Designing a nanobody against a Desulfuromonas Roadblock/LAMTOR2 domain-containing protein

Target sequence: MARVTDFITALSALSGVDGYVLAQSNGQILSHNLTDAVSYLPWAKTLIQRCTLLSAGLNNDPFRGVSFQSAGRFIHLFPIRQYHLVVLQPGGSTNPQLFQHIEALIQETVERG

Starting nanobody, numbered sequentially along its chain: QVQLQESGGGLVQAGGSLRLSCAASRSISTPILTNWYRQPPGMQRELVATITGRGSIVYADSVKGRFTISRDRARNTVYLQMNSLKPEDTGVYYCNAIYASGYGEGAKQYWGQGTQVTVSS

Predicted starting complex, target first:
């Protein structure tokens, strides 16, 4: 509970975060700020699964996340243990390094040590 | 509860250097994140550099290779060394820190008041 709240507070402080969904891989939402949060989950799960397989086949590094542009915005997807994180970033954002900031935050709050 | 104070801004010629400091008035823990933002005249605030509690660092592309963020834990201070300054680096620089909920409350976010950096051509 406290760790999720800490993560969301830090995530929300990063420039370029327009919206997010944090959910378990089974689709149960832990936290979000989107009216259409549920709609992202099925294909986010599929993309994370496919990218995990591709990364393992290419260089045996763990898959950490993927970013793509759709409809004039960026969508960032991250596996965090048993959770899936979706972050929406508006096109023309002042933070083109948002993906890297989220990676660093995940490592700080989830992968201690 | 925590106050962040930026210092080290000023007027400098293009190609010059400045070192900004963000001192926390009181803290017994390392923040989850410390960020440097800047706001150029008439523009939106933009994220320049981030250092995590464990020392992971991210820079904006526009400053990569010229700016260095670092931490002095003994002084509760985060620095931004700015080299090879350009006129487009002009703006108000803000320090921002997020602390974990070790205080029995939810996570806390703090901002400094900002320090002016002006780079003349």
């Amino acid at each position: 509970m406290a760790r999720v709240t800490d993560f969301i507070t830090a995530l929300s402080a990063l420039s370029g975060v327009d919206g997010y969904v944090l959910a378990q891989s089974n689709g149960q939402i832990l936290s979000h700020n989107l009216t259409d949060a549920v709609s992202y989950l099925p294909w986010a799960k599929t993309l994370i699964q496919r990218c995990t397989l591709l990364s393992a086949g290419l260089n045996n590094d763990p898959f950490r996340g993927v970013s793509f542009q759709s409809a004039g915005r960026f969508i960032h997807l991250f596996p965090i243990r048993q959770y899936h994180l979706v972050v929406l970033q508006p096109g023309g954002s002042t933070n083109p390094q948002l993906f890297q900031h989220i990676e660093a935050l995940i490592q700080e709050t989830v992968e201690r040590g | 509860q925590v106050q962040l104070q930026e210092s080290g801004g000023g007027l400098v010629q293009a190609g010059g250097s400045l070192r900004l400091s963000c001192a926390a008035s009181r803290s017994i823990s390392t923040p989850i994140l410390t960020n440097w933002y800047r706001q150029p005249p008439g523009m939106q605030r933009e994220l320049v550099a981030t250092i995590t509690g464990r020392g992971s660092i991210v820079y904006a592309d526009s400053v990569k290779g010229r700016f260095t963020i670092s931490r002095d834990r003994a002084r509760n201070t985060v620095y931004l060394q700015m080299n090879s300054l350009k006129p487009e680096d002009t703006g108000v620089y803000y320090c921002n820190a997020i602390y974990a909920s070790g205080y029995g409350e939810g996570a806390k976010q703090y901002w400094g008041q900002g320090t002016q950096v002006t780079v003349s051509s």

All structures and binding outcomes here come from computation, and none has been measured.

Trial 1. Ile98Tyr/Ala107Ser is predicted to hurt binding badly. In the parent sequence, these CDR3 residues rest on a target helix, Ile98 against Ala10 and Ala107 against Asp6 and Thr9. The variant cannot be placed reliably on the target. A tyrosine ring may be too bulky for this close approach, but the serine could also be responsible.

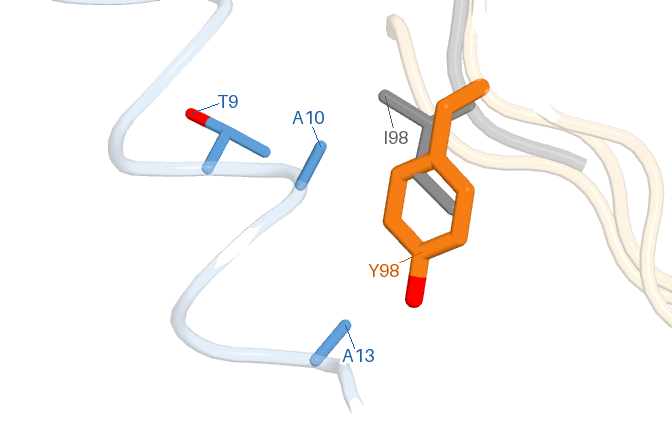
Ile98Tyr near target Thr9, Ala10 and Ala13, with the old side chain gray, the new one orange and target residues blue. Here and below, any dashes link polar atoms that lie close in one sampled model; the text goes by what most predictions agree on, which may be fewer bonds.

Trial 2. Ser56Arg/Ser101His appears beneficial to predicted binding. In CDR2, Ser56 only grazes target Ala104 and Gln107, whereas arginine lies along both and reaches Glu111 to form a salt bridge. In CDR3, the histidine gives up the hydrogen bonds Ser101 made to target Asp6, while the backbone of binder Pro31 gains one to target Arg112. Arginine's reach and charge are a plausible source of the gain, though neither edit is tested alone. Both enter the parent sequence.

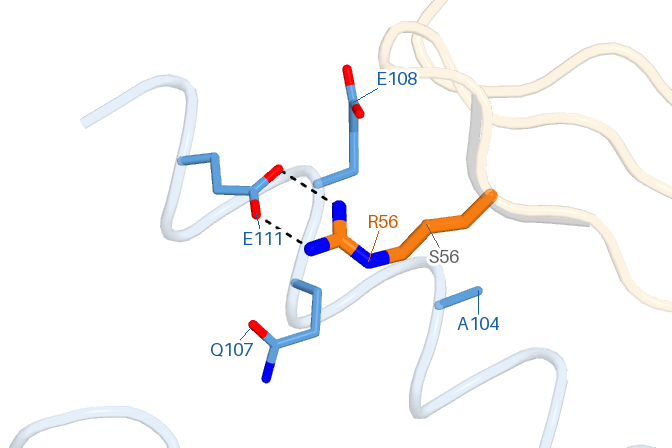
Ser56Arg beside target Ala104, Gln107, Glu108 and Glu111.

Trial 3. With Ile32Pro/Gly106Pro, the complex is expected to form far less readily. Ile32 in CDR1 leans on target Asp6, and Gly106 in CDR3 brushes Thr5 and Asp6. No dependable binding mode emerges for the variant. Proline restricts the backbone and removes its amide hydrogen, so either edit could distort a loop facing this helix.

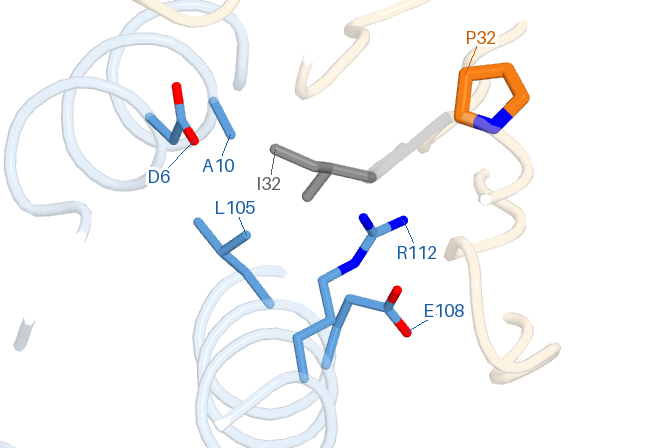
Ile32Pro laid onto the parent's pose, near target Asp6, Ala10 and Arg112.

Trial 4. For Ile98Thr, predicted binding goes up. Isoleucine contacts target Ala10 and Ala13, while the smaller threonine sits against Thr9 and Ala10. New hydrogen bonds appear around it, from binder Asn35 to the backbone of target Ala13, and from binder Gln109 to target Ser12 and the Thr9 backbone. Threonine keeps the branched shape with less bulk, which probably lets its neighbors settle closer to the helix. The edit is carried forward.

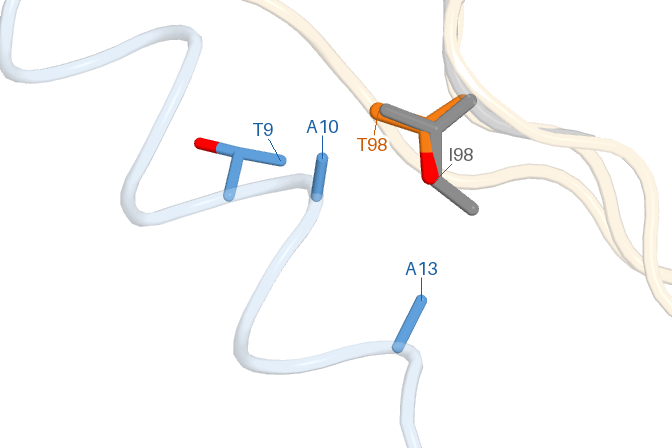
Ile98Thr against target Thr9, Ala10 and Ala13.

Trial 5. Against the parent sequence, Val58Tyr/Lys108Arg likely loses heavily on binding. Val58 in CDR2 nestles against target Gln100 and His101, while Lys108 in CDR3 hardly reaches target Thr9. The variant's placement is uncertain. I suspect the tyrosine, which puts a large ring in a valine-sized site, more than the conservative change at the margin.

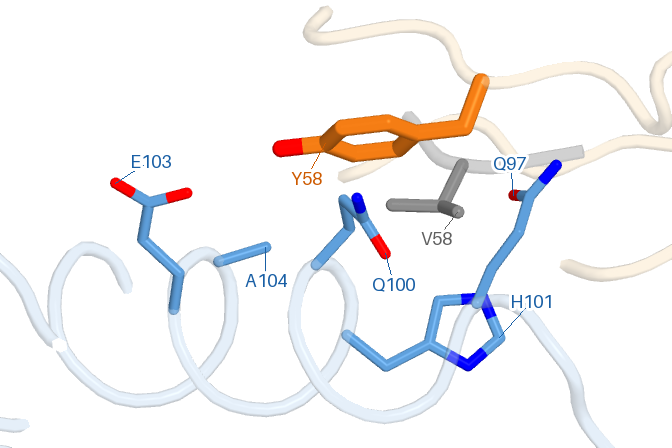
Val58Tyr near target Gln97, Gln100, His101 and Ala104.

Trial 6. The prediction for Asn35Ile/Ala107Glu is that binding is sharply down. Isoleucine cannot reproduce the side-chain hydrogen bond from binder Asn35 to the target's Ala13 backbone. Binder Ala107 lies against target Asp6 and Thr9, with a backbone hydrogen bond to Asp6, so glutamate would bring bulk and a like charge next to that aspartate. Either could explain why the model finds no convincing complex.

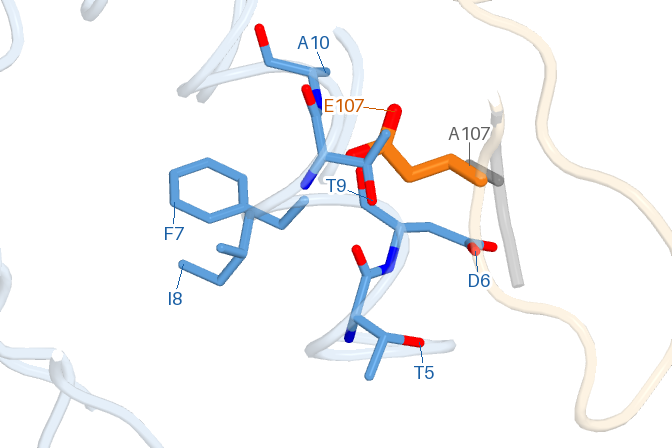
Ala107Glu laid onto the parent's pose, beside target Thr5, Asp6, Thr9 and Ala10.

Trial 7. Leu33Phe hurts modelled binding severely. Leu33 in CDR1 fills a hydrophobic patch formed by target Ala10, Leu14 and Leu105, and this edit alone leaves the nanobody without a reliable placement. Phenylalanine is also hydrophobic, so the likely problem is shape, with a broad, rigid ring unable to fit where leucine does.

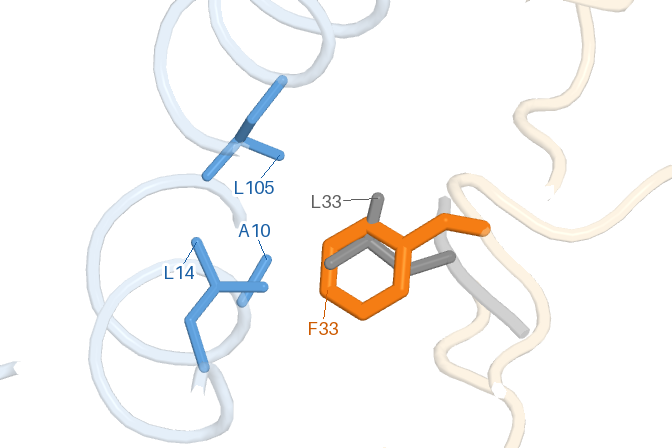
Leu33Phe among target Ala10, Leu14 and Leu105.

Trial 8. Arg56Asn/Gln109Ser appears inconsequential for predicted binding. Asn56 trades arginine's packing and its salt bridge with target Glu111 for a hydrogen bond to Gln107. Ser109 loses glutamine's hydrogen bonds and only skims target Thr9 and Ala13. Binder Pro31 and Ala107 also lose backbone hydrogen bonds, but binder His101 now lies against target Asp6 and hydrogen-bonds to it. The new contacts may offset the losses, so neither Arg56 nor Gln109 looks indispensable. The parent sequence stays as it is.

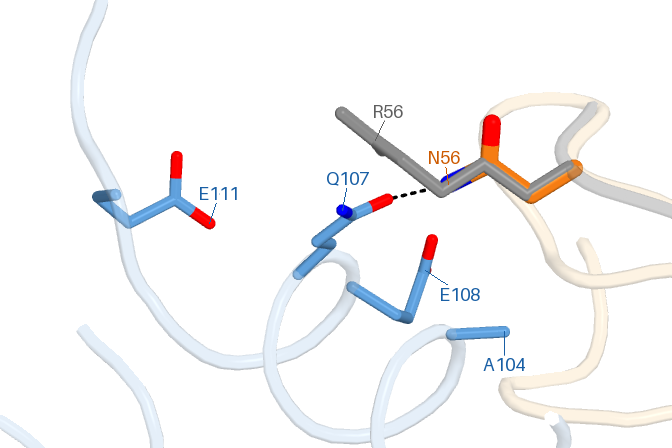
Arg56Asn beside target Ala104, Gln107, Glu108 and Glu111.

Trial 9. If the binder takes Ile32Val/Leu33Phe, the complex should form much less readily, according to the model. In the parent sequence, Ile32 touches target Asp6 and Ala10, and Leu33 occupies the patch of Ala10, Leu14 and Leu105. Again no trustworthy arrangement is found. Phenylalanine was enough to cause this in trial 7, so we learn only that shortening its neighbor does not rescue it.

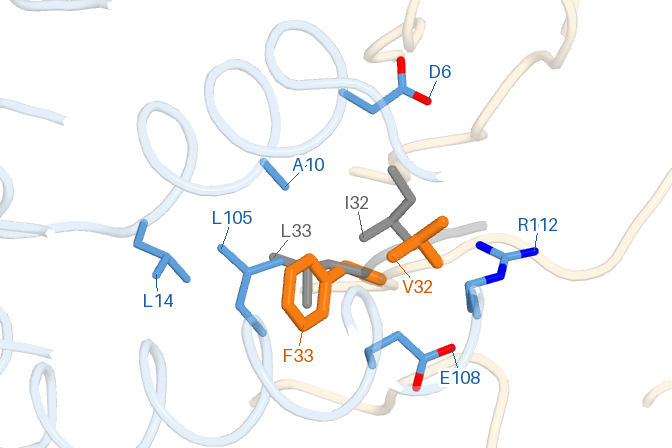
Ile32Val/Leu33Phe near target Asp6, Ala10, Leu14 and Leu105.

Trial 10. With Val58Ala, predicted binding goes down steeply. Alanine still touches target His101 but no longer reaches Gln100. Elsewhere, binder Thr52 gains a hydrogen bond to target Glu108, binder Asp61 settles against target Gln97, and a backbone hydrogen bond to target Asp6 passes from binder Ala107 to binder His101. These gains evidently do not compensate. Together with trial 5, this suggests that the site needs about a valine's worth of side chain.

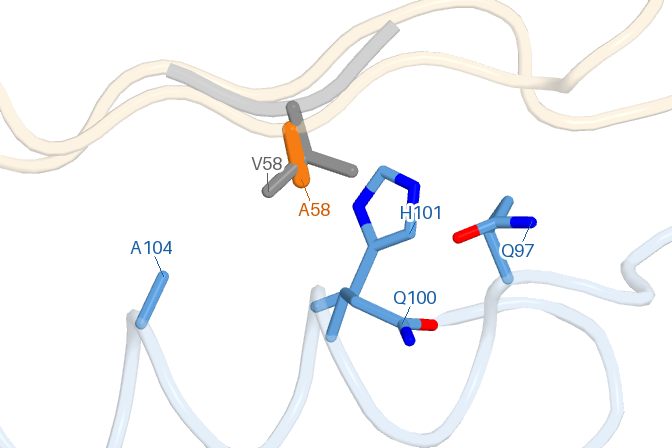
Val58Ala facing target Gln100 and His101.

Trial 11. Asn35Gly/Asn96His likely loses to the parent sequence on binding. Glycine removes the hydrogen bond from binder position 35 to the target's Ala13 backbone, and His96 stays as marginal to Ala13 as the asparagine was. Binder Leu33 also loses target Leu14, and framework Tyr37 lets go of target Ser15, despite added contacts from binder Thr52 and His101. The grip on the end of this helix and the following loop seems to loosen, though either edit could contribute.

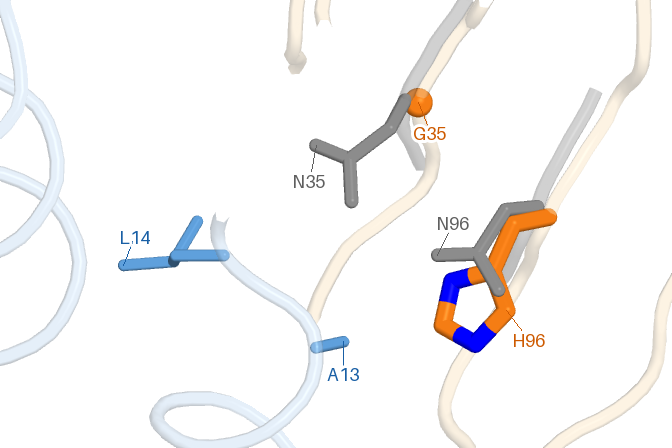
Asn35Gly/Asn96His near target Ala13 and Leu14.

Trial 12. The call for Arg56Lys/Thr98Ile is that predicted binding is far down. Lys56 keeps contact with target Ala104 but, despite its charge, loses the Glu111 salt bridge as well as Gln107. Ile98 returns to target Ala10 and Ala13, and the hydrogen bonds that binder Asn35 and Gln109 gained in trial 4 disappear. That reversal supports the case for threonine, although the lysine may add to the loss.

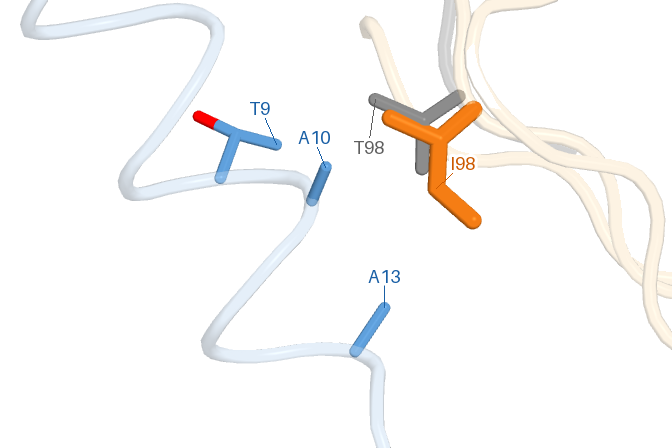
Thr98Ile against target Thr9, Ala10 and Ala13.

Trial 13. Ala100Pro/Gly104Ala helps binding in the prediction. Neither CDR3 position does much directly: Pro100 grazes target Arg112 as well as the Asp6 that alanine brushed, and residue 104 makes no consistent contact before or after. Binder His101, however, now rests on target Ala2 and hydrogen-bonds to Asp6 through both backbone and side chain, while binder Ala107 loses its backbone bond to Asp6. Both edits reduce backbone freedom and may hold the loop in a useful shape. Both join the parent sequence.

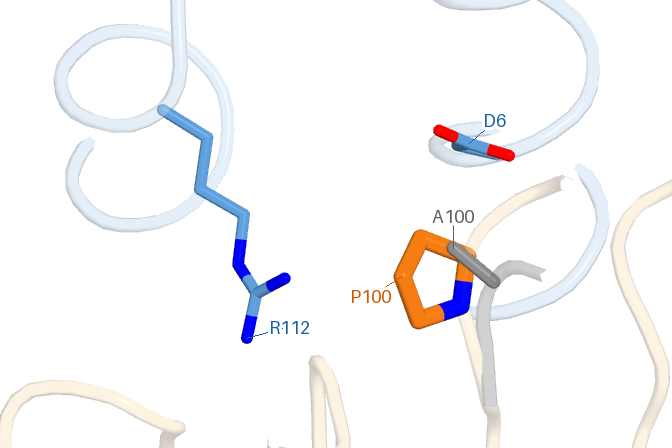
Ala100Pro near target Asp6 and Arg112.

Trial 14. Tyr59Trp/Ala107Leu appears highly detrimental to predicted binding. Tyr59 in CDR2 has only a glancing contact with target Gln97, whereas Ala107 sits snugly against target Thr5, Asp6 and Thr9. The model cannot settle on a position for the variant. Leucine probably overfills the space against the helix, although tryptophan might also disturb CDR2.

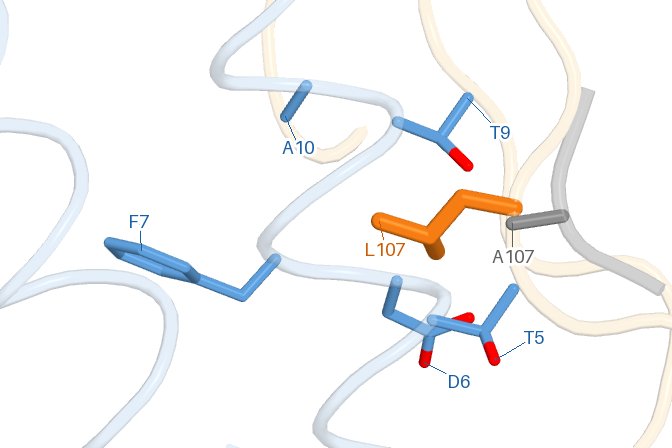
Ala107Leu laid onto the parent's pose, beside target Thr5, Asp6 and Thr9.

Trial 15. With Pro100Leu/Gln109Arg, the complex is predicted to form far less readily. The edits replace a proline at the edge of the interface and a glutamine that touches target Ala13 and hydrogen-bonds to Ser12 and the Thr9 backbone. No credible binding mode remains. The loop may lose rigidity, or arginine may be too long for this spot. Lost glutamine bonds alone are a weak explanation, since trial 8 tolerated that loss.

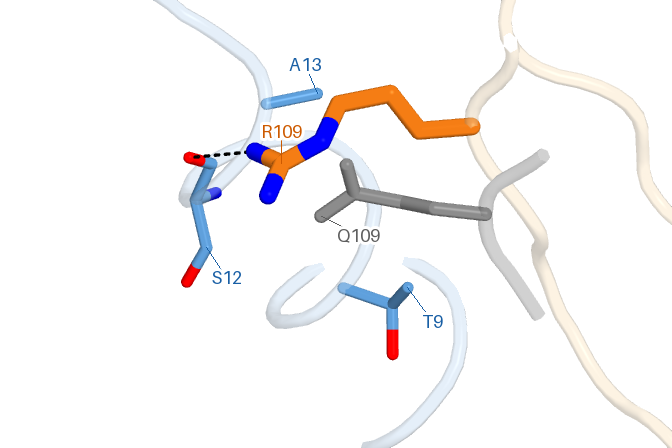
Gln109Arg near target Thr9, Ser12 and Ala13.

Trial 16. For Tyr59Thr/Ala107Arg, computed binding drops sharply. Thr59 grazes target Gln97 much as tyrosine did. Arg107 might have paired with target Asp6, but it makes no lasting contact and gives up alanine's fit against the helix. Binder Ile32 loses target Ala10, and binder Asn35 and His101 each lose a hydrogen bond, although Thr52 gains one to target Glu108. Arginine seems the likelier cause, perhaps because it cannot fit where alanine did.

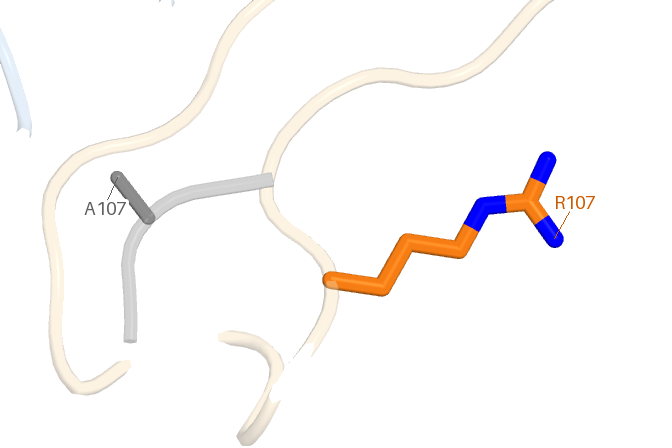
Ala107Arg with the parent binder laid onto the new pose, with no target residue close enough to be drawn.

The best design is the one from trial 13, carrying Ser56Arg/Ile98Thr/Ala100Pro/Ser101His/Gly104Ala. It is predicted to bind far better than the starting nanobody, and its interface is modelled with confidence.

Final sequence: QVQLQESGGGLVQAGGSLRLSCAASRSISTPILTNWYRQPPGMQRELVATITGRGRIVYADSVKGRFTISRDRARNTVYLQMNSLKPEDTGVYYCNATYPHGYAEGAKQYWGQGTQVTVSS

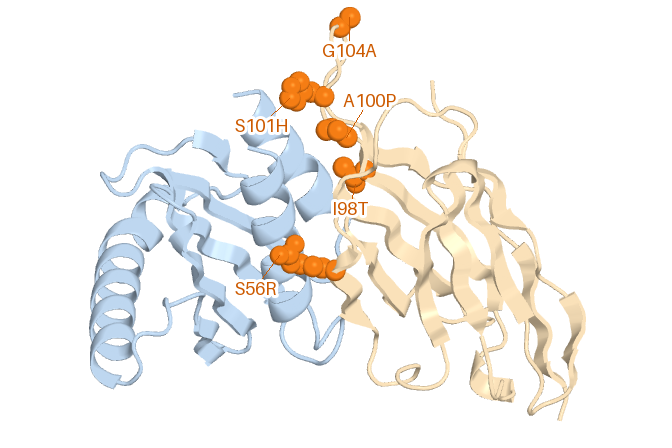
The whole final complex, with the target pale blue, the binder pale orange and the side chains that differ from the start as orange spheres.

The predictions favor a binder that fits closely against the target helices spanning Ala2 to Ala13 and Gln100 to Arg112. The clearest preferences, each shown by a single edit, are leucine at binder position 33 for target Ala10, Leu14 and Leu105, valine at 58 for target Gln100 and His101, and a compact threonine at 98 for target Thr9 and Ala10. Alanine at 107 also looks important, since every larger replacement fares badly, though always alongside another edit.

Around these positions, the models favor polar partners. Binder Asn35 and Tyr37 hydrogen-bond to the target backbone at Ala13 and Ser15, and binder Thr50 to target His101. Binder Gly53, Arg54 and Arg56 engage the acidic Glu108 and Glu111, while binder His101, in a CDR3 probably stiffened by Pro100 and Ala104, holds target Asp6. Asparagine at binder position 56 and serine at 109 are tolerated as a pair. The predictions argue against aromatic rings at binder positions 33, 58 and 98, shrinking Val58, enlarging Ala107, removing the Asn35 amide and placing prolines at 32 and 106 together.